Exposed aromatic rings lie among acidic, basic and polar side chains at this site on gas vesicle protein F (GvpF) from Haloferax mediterranei. A binder to such a surface has to cover nonpolar groups while compensating nearby polar ones for the water they lose.

Target sequence: MSDNLYTYGVIEQEDIELEIDGVAGAERVYTVDYRTLSAVVSDIDTTDPERTDEDVQVHNTVLQHVLEYDGGRTVVPMSFGMAFKNGRTLKGVMRGARRALRSALNDIEGTVELGVKIITSSEGGVSHDAIRADIGDRLSELSINETENDLFSDRLVVNKSYLVARDRRDDFDAAIDTIEEEYGDELTVQYTGPWAPYNFVDIHIGADQQRGR

Starting antibody Fv: VH: EVQLVESGGGLVKPGGSLRLSCAASGFTFSSYAMSWVRQTPEKRLEWVATISSGGSYTYFPDSVQGRFTISRDNAKNSLYLQMNSLRAEDTAVYYCARQKYYDFWSGYRAFDIWGQGTTVTVSS VL: DIVMTQTPLSLSVTPGQPASISCKSSQSLYHSDGKTYLNWYLQKPGQSPQLLIYEVSNRFSGVPDRFSGSGSGTDFTLKISRVEAEDVGVYYCMQGTHRPYTFGGGTKVEIK

Structure prediction before any mutation:
Amino acid sequence: MSDNLYTYGVIEQEDIELEIDGVAGAERVYTVDYRTLSAVVSDIDTTDPERTDEDVQVHNTVLQHVLEYDGGRTVVPMSFGMAFKNGRTLKGVMRGARRALRSALNDIEGTVELGVKIITSSEGGVSHDAIRADIGDRLSELSINETENDLFSDRLVVNKSYLVARDRRDDFDAAIDTIEEEYGDELTVQYTGPWAPYNFVDIHIGADQQRGR
Amino acid sequence: EVQLVESGGGLVKPGGSLRLSCAASGFTFSSYAMSWVRQTPEKRLEWVATISSGGSYTYFPDSVQGRFTISRDNAKNSLYLQMNSLRAEDTAVYYCARQKYYDFWSGYRAFDIWGQGTTVTVSS
Amino acid sequence: DIVMTQTPLSLSVTPGQPASISCKSSQSLYHSDGKTYLNWYLQKPGQSPQLLIYEVSNRFSGVPDRFSGSGSGTDFTLKISRVEAEDVGVYYCMQGTHRPYTFGGGTKVEIK
């Protein structure tokens, strides 16, 4: 039996054990503590898990569960494939990254990431600036931060990631509903999340792994 | 047959200007975002510009922002790159590239069709 | 700007043998829409780049199944299960998640 641990993310120290599907057929997700931090992990029989569409979805589903479980918490998400030989190795990596992890947890405390894409039924773009300004103002007021993504089609008028406090999430949801009602068939909204805030943290766990590539 | 054909490359002095063109055929040009990607003499690939399918939105890296302009004429199935204030480091083969399209919600941000390239040399 | 680091810089491979190319990004390539925009291109001698793999693991149309992509977050791999003479050229990874879009430095694959 291997002692390998697959890591989904890092949270404030908390004992969690969930009997849910994990990466590579794992049936349990639990925490490994290091001081004031906990790594969210599953047991895995390799340190180099194969990336499949199914397991990428499982990874994200686990992060969403942990993000929302039992009142929710702040989650620093790890990239897919962060697996370690044992708990000692994992704790060693957490020790080396402790300041960065703490800083990231503080920066995103009590927040989630939400994705918003909006397309119009109309072709061409002159009125699109007015729509973007209206929707942008309404959603930006409800968010802590935002990232604008490329508009690859003229019918795509909003493509943004939002960092939103949990206590403003219902207001954000309501704003999306109101936008859909006000614009009717003129807009179609794709509203995604909640996600752990991937686009609002710049954490590099396993810097030594990069050097050993 | 899906085709992109660049033209307009040449030799230009530093500080000069040049306009590249790309003629598209074999697909519905107006449905695709388009990009310019350049390859330096050291064989590095660099994204240069993107324009949305209708032409309303353009994007550039800082290295060319304010010096380059991207445009398209969907009636003529043509993409253009206006390059001003050219520098030696702009010397490259310039490729016209189509961004892969999956549906209205997803651009894969991949370049699925490339032209053969046109060479720009910036030299005194 | 996201730095894309490829290793090795070059490979010499006996025909029929496997090849593996690593691409590492300086930050996560996960997008808030739930996707990872990591692509692979091949530039054969004297040709333009061509798309091999998009969104980490999806083979583009017409790409043989001996090519496979894998990885996540910051660490990605392109594998060729049996290298053929037509596979020679320079392989580039590229990220399209965060503007500006950036490419790896390339990996030259040659036949011994």

All structures and outcomes described here were predicted by a model and have not been verified by measurement. In each round, a script made changes to the working design, the best one so far. Residues are numbered sequentially along each chain, not by an antibody scheme.

## Round 1: light-chain Arg99

Following the change of light-chain Arg99 to His, the complex showed equally poor predicted binding. This CDR-L3 position traded a long cation for a compact, mostly neutral ring. Neither version could be placed reliably on the target, so there were no contacts to compare, and the starting design stayed.

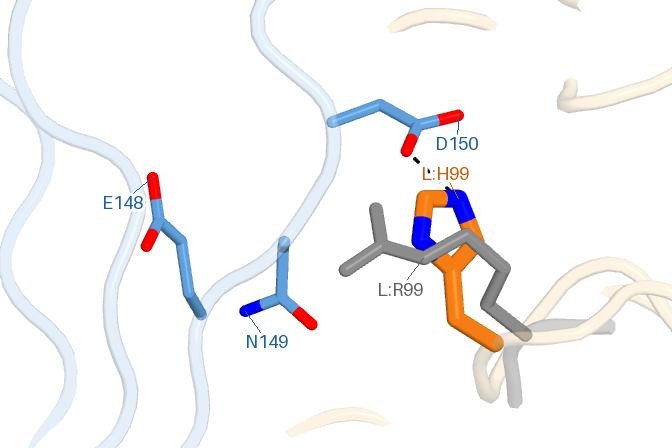
Light-chain Arg99 to His, with the old side chain in gray, the new one in orange and target Glu148, Asn149 and Asp150 in blue. Each close-up shows one of several predicted models, with close polar atoms joined by dashes; the text counts only contacts that most of the models share.

## Round 2: light-chain Thr97 and Arg99

The predicted effect on binding of changing light-chain Thr97 to Ile and Arg99 to Leu was neutral. Making CDR-L3 more hydrophobic left the antibody just as poor a candidate, still without a trustworthy orientation on the target. Both changes were dropped.

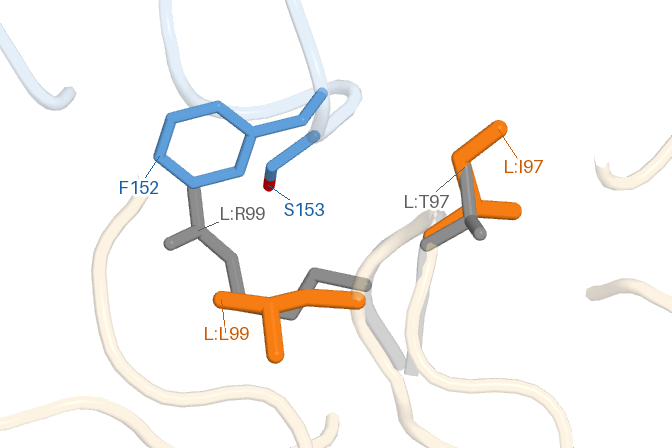
Light-chain Thr97 to Ile and Arg99 to Leu near target Phe152 and Ser153, with the old binder laid onto the new pose.

## Round 3: light-chain Ser28 and Asp33

Next to the working design, the variant with light-chain Ser28 to Arg and Asp33 to Tyr was predicted to bind equally poorly. CDR-L1 became more positive and gained an aromatic ring, but the docking remained too uncertain to interpret. The pair was not kept.

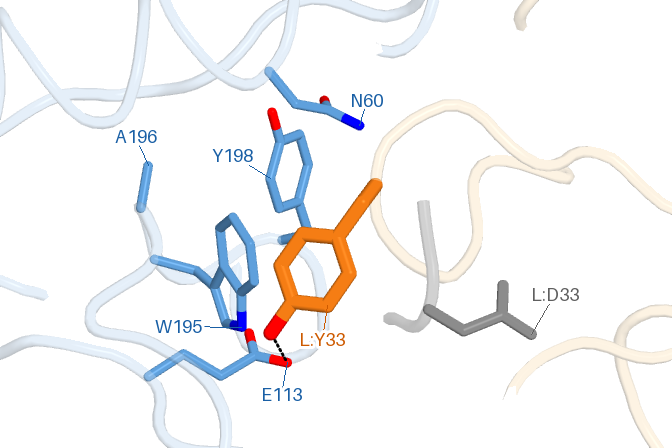
Light-chain Asp33 to Tyr near target Asn60, Glu113, Trp195 and Tyr198, with the old binder laid onto the new pose.

## Round 4: heavy-chain Gly107 and light-chain Asp33

With heavy-chain Gly107 changed to Asp and light-chain Asp33 to Tyr, affinity was expected to increase. A credible binding mode appeared for the first time. Heavy-chain Asp107, in CDR-H3, rested against target Phe152. Light-chain Tyr33 lay against target Trp195 and hydrogen-bonded through its backbone to target Asn60.

A tyrosine ring plausibly suited the tryptophan surface better than a carboxylate did. However, the same tyrosine had not been enough in round 3, and neither change was tried alone, so the credit went to the pair. Both entered the working design.

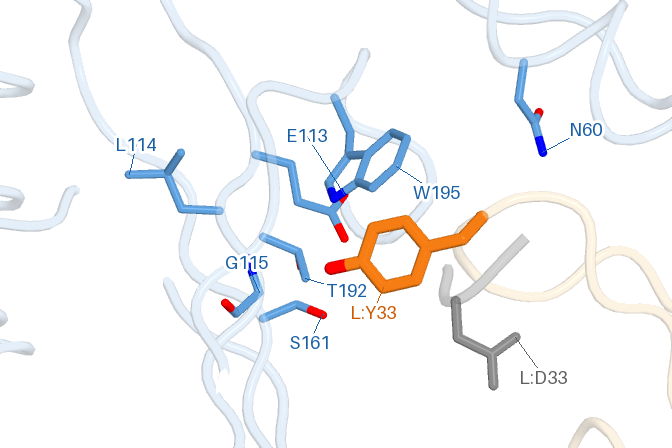
Light-chain Asp33 to Tyr near target Asn60, Glu113, Thr192 and Trp195, with the old binder laid onto the new pose.

## Round 5: heavy-chain Gly54 and light-chain Tyr30

After heavy-chain Gly54 was changed to Lys and light-chain Tyr30 to Met, modelled binding was severely impaired. The glycine, in CDR-H2, had made a backbone hydrogen bond to target Asp154. The tyrosine, in CDR-L1, had hydrogen-bonded to target Asn60 and Tyr198 while packing against target Ser79 and Tyr198. The variant no longer docked convincingly.

Methionine lacks both the ring and the hydroxyl, and lysine may have strained or crowded a turn suited to glycine. Either could have caused the loss, and both were discarded.

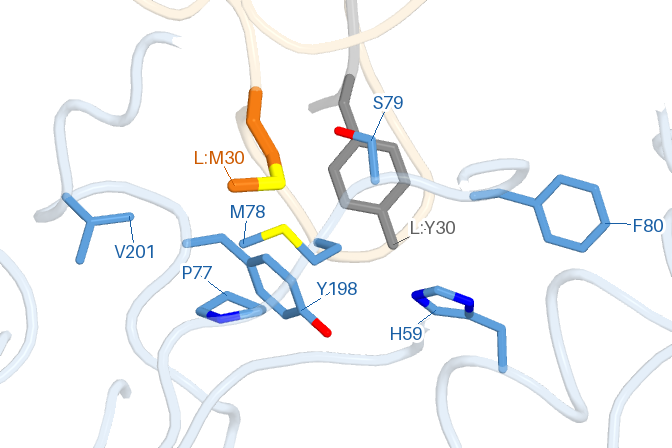
Light-chain Tyr30 to Met, with target residues including His59, Ser79, Phe80 and Tyr198.

## Round 6: light-chain Gly34 and Asn58

Changing light-chain Gly34 to Asn and Asn58 to Lys had a positive effect on predicted binding. The CDR-L1 glycine had offered only a backbone hydrogen bond to target Arg51. Asparagine kept it, packed against target Val56 and Phe80, and hydrogen-bonded to target Asn60 and the Phe80 backbone. In CDR-L2, the old asparagine had only grazed target Asp53, whereas the longer, positive lysine formed a salt bridge with it.

Elsewhere, heavy-chain Tyr57 gained a hydrogen bond to the backbone of target Leu156, and heavy-chain Phe104 settled against target Ser153 and Arg155. Both new side chains appeared to complement their surroundings, though their contributions could not be separated. Both were carried forward.

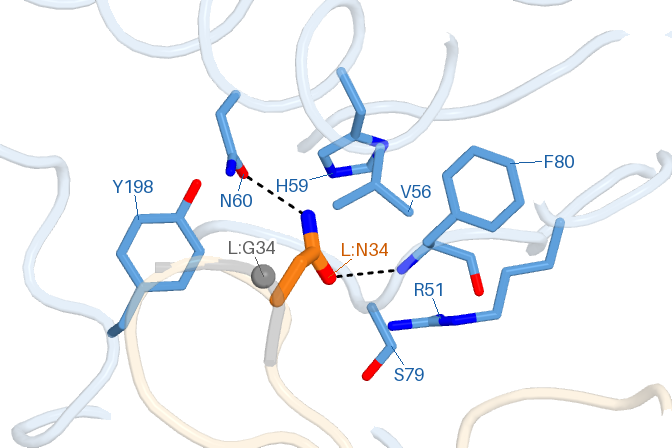
Light-chain Gly34 to Asn, with target residues including Arg51, Val56, Asn60 and Phe80.

## Round 7: heavy-chain Tyr108

Compared with the working design, the heavy-chain Tyr108 to His variant was predicted to bind about equally well. Neither ring at this CDR-H3 position touched the target consistently, which probably explained the tolerance. Other contacts shifted: heavy-chain Tyr102 reached target Leu156, for example, while heavy-chain Asp107 left target Phe152. The tyrosine was retained.

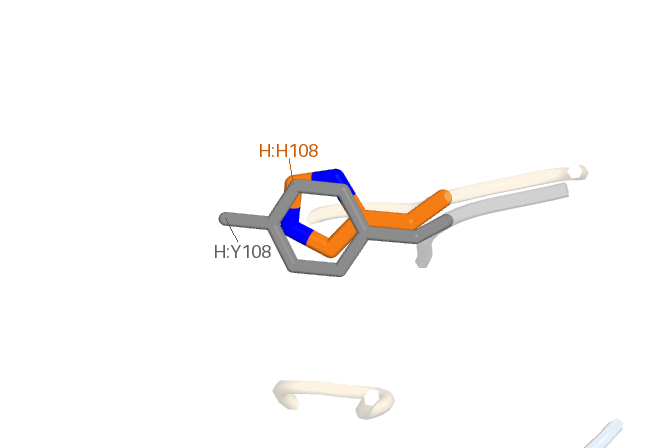
Heavy-chain Tyr108 to His, with no target residue close enough to be drawn.

## Round 8: light-chain Tyr33 and Tyr101

On changing light-chain Tyr33 to Phe and Tyr101 to Arg, predicted affinity probably decreased. Phenylalanine kept the backbone hydrogen bond to target Asn60 and packed against target Thr192 and Trp195, but lost the hydrogen bonds that the tyrosine hydroxyl had made to those two. In CDR-L3, arginine replaced a hydrogen bond to target Asp150 with a salt bridge.

The light chain gained some hydrogen bonds elsewhere, while heavy-chain Thr50 and Tyr57 lost packing along target Phe152 to Asp154. The missing hydroxyl, or a disturbance of that loop by the arginine, could have been responsible. Neither change was kept.

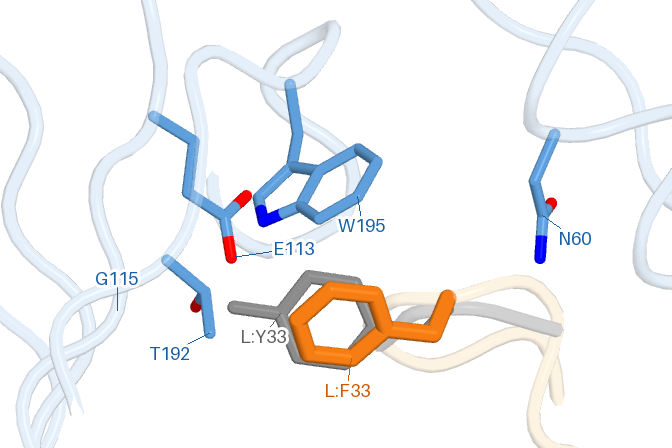
Light-chain Tyr33 to Phe, with target residues including Asn60, Thr192 and Trp195.

## Round 9: CDR-H1, CDR-H3 and CDR-L1

Following heavy-chain Ser35 to His and Gln99 to His, together with light-chain Ser28 to Arg and Lys35 to Glu, the complex showed improved binding in the model. Light-chain Ser28 had only brushed target Ser79 and Ile203. Arginine, with its reach and hydrogen-bond donors, engaged the backbone of target Tyr198 and Val201.

The other local differences were subtler. Heavy-chain His35 just reached target Phe152, where serine had made no lasting contact, and heavy-chain His99 lay against that ring as glutamine had. Light-chain Glu35, like the lysine, hardly met target Arg51, although the charge reversal may have eased repulsion. Heavy-chain Arg109 also gained a salt bridge to target Asp150. No single change could be credited, and all four joined the working design.

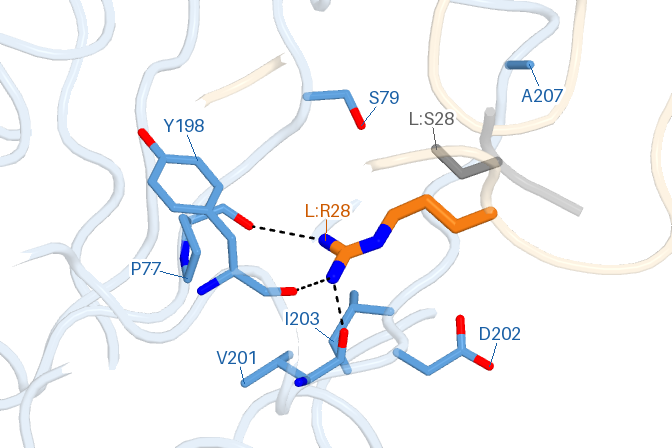
Light-chain Ser28 to Arg, with target residues including Ser79, Tyr198, Val201 and Ile203.

## Round 10: heavy-chain Asp107

The computed effect of heavy-chain Asp107 to Glu on binding was about neutral. Aspartate had leaned on target Phe152, whereas the longer glutamate formed a salt bridge with target Lys117 and a hydrogen bond with target Asn159. Among other shifts, heavy-chain Trp105 lost its backbone hydrogen bond to the same lysine, so gains and losses may have cancelled. Aspartate stayed.

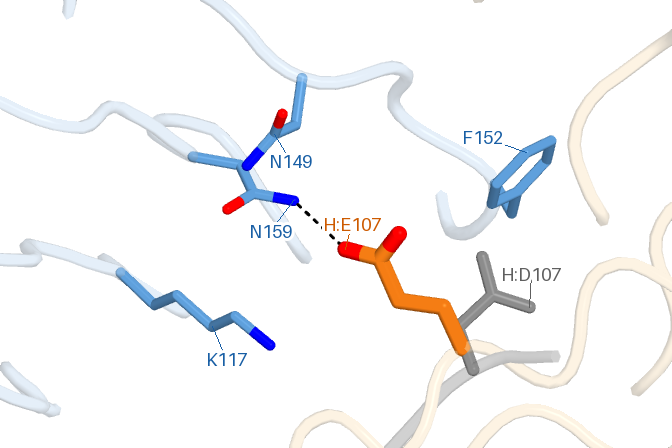
Heavy-chain Asp107 to Glu, with target Lys117, Asn149, Phe152 and Asn159.

## Round 11: light-chain Tyr101

Beside the working design, the light-chain Tyr101 to Asn variant was expected to bind about as well. Tyrosine had hydrogen-bonded to target Asp150, and the shorter asparagine found no steady partner. That bond seemed dispensable, perhaps because heavy-chain Arg109 and light-chain Arg99 already paired with the aspartate. This hinted that simply losing this tyrosine did not explain round 8, though the background had since changed. The change was not adopted.

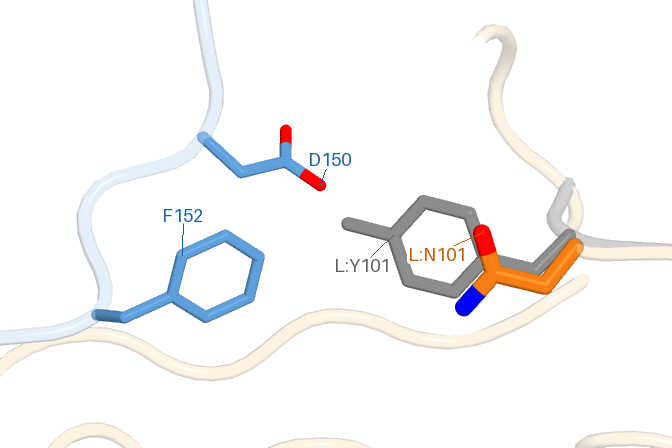
Light-chain Tyr101 to Asn, with target Asp150 and Phe152.

## Round 12: light-chain Thr36

With light-chain Thr36 changed to Asp, affinity was predicted to stay roughly where it was. Both residues at this CDR-L1 position only skimmed target Arg51, and the added negative charge produced no salt bridge. Small rearrangements of heavy-chain contacts brought no evident benefit, and threonine remained.

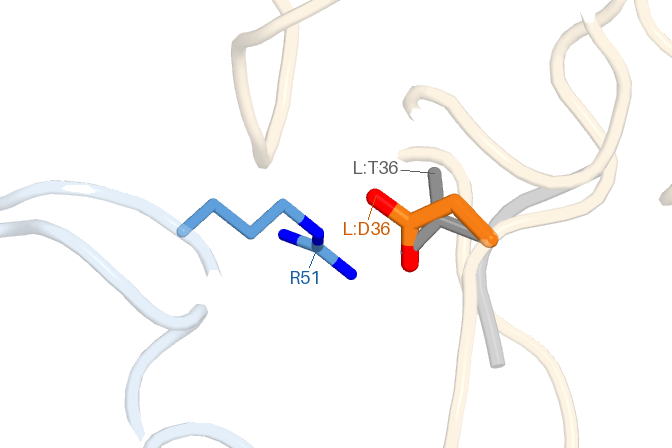
Light-chain Thr36 to Asp, with target Arg51.

## Round 13: heavy-chain Ile113

After heavy-chain Ile113 was changed to Val, the complex showed essentially unchanged predicted binding. Neither residue, at the base of CDR-H3, held a contact with the target, so removing one carbon presumably mattered little. The working design kept isoleucine.

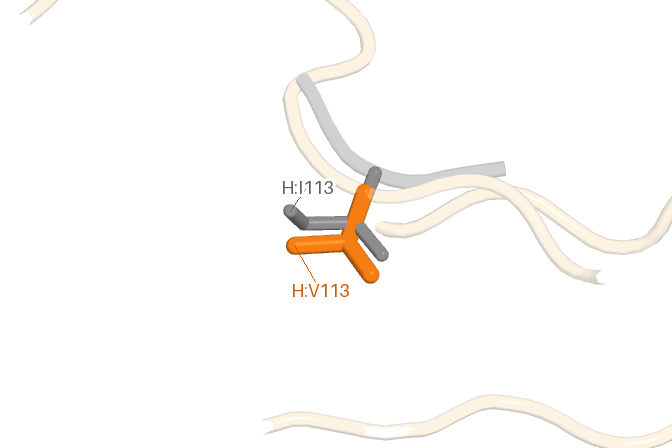
Heavy-chain Ile113 to Val, with no target residue near enough to be drawn.

## Round 14: heavy-chain Ile113 and light-chain Thr36

The joint effect of heavy-chain Ile113 to Val and light-chain Thr36 to Asp on modelled binding was about neutral. As before, the heavy-chain position stayed clear of the target and the light-chain position scarcely reached target Arg51. Combining two tolerated changes revealed no cooperation, and neither was kept.

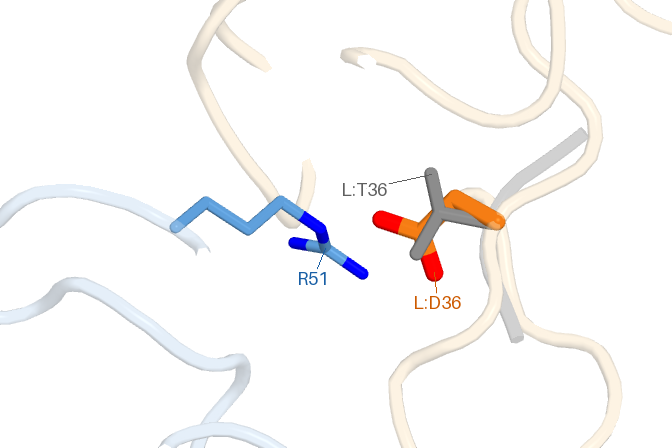
Light-chain Thr36 to Asp in the combined variant, with target Arg51.

## What the predictions favored

The best design overall came from round 9. It carried heavy-chain His35, His99 and Asp107, and light-chain Arg28, Tyr33, Asn34, Glu35 and Lys58. It was predicted to bind far better than the start, with moderate confidence in its interface.

Final sequence: VH: EVQLVESGGGLVKPGGSLRLSCAASGFTFSSYAMHWVRQTPEKRLEWVATISSGGSYTYFPDSVQGRFTISRDNAKNSLYLQMNSLRAEDTAVYYCARHKYYDFWSDYRAFDIWGQGTTVTVSS VL: DIVMTQTPLSLSVTPGQPASISCKSSQRLYHSYNETYLNWYLQKPGQSPQLLIYEVSKRFSGVPDRFSGSGSGTDFTLKISRVEAEDVGVYYCMQGTHRPYTFGGGTKVEIK

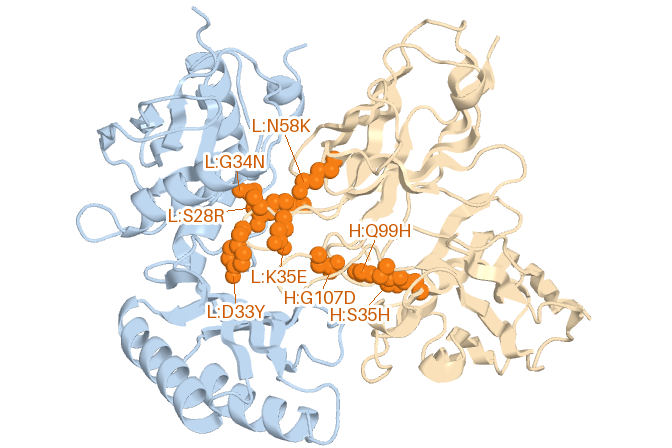
The whole final complex, with the target in pale blue, the binder in pale orange and side chains that differ from the start as orange spheres.

The predictions favored a heavy chain that enclosed the target loop from Asp150 to Leu156. Heavy-chain Ala33, Thr50, His99, Tyr102, Asp107 and Arg109 surrounded target Phe152, while the serines and glycines of CDR-H2 offered hydrogen bonds, chiefly to target Asp154. Heavy-chain Arg109 and light-chain Arg99 answered the charge of target Asp150, and the large rings of heavy-chain Phe104 and Trp105 covered target Ile119. Most of these roles were read from the model without being tested singly.

On the light chain, the favored side chains combined packing with hydrogen bonding: Tyr30 near target Tyr198, Tyr33 at target Trp195, and Asn34 between target Asn60 and Phe80. Long cations were favored where they reached a partner, with light-chain Arg28 meeting the target backbone and light-chain Lys58 meeting target Asp53. These preferences all came from grouped changes.

The predictions argued against enlarging heavy-chain Gly54 while removing the ring of light-chain Tyr30 and, less firmly, against pairing light-chain Phe33 with Arg101. They gave no reason to alter positions away from the target, or to add a charge that only came near its opposite without pairing with it.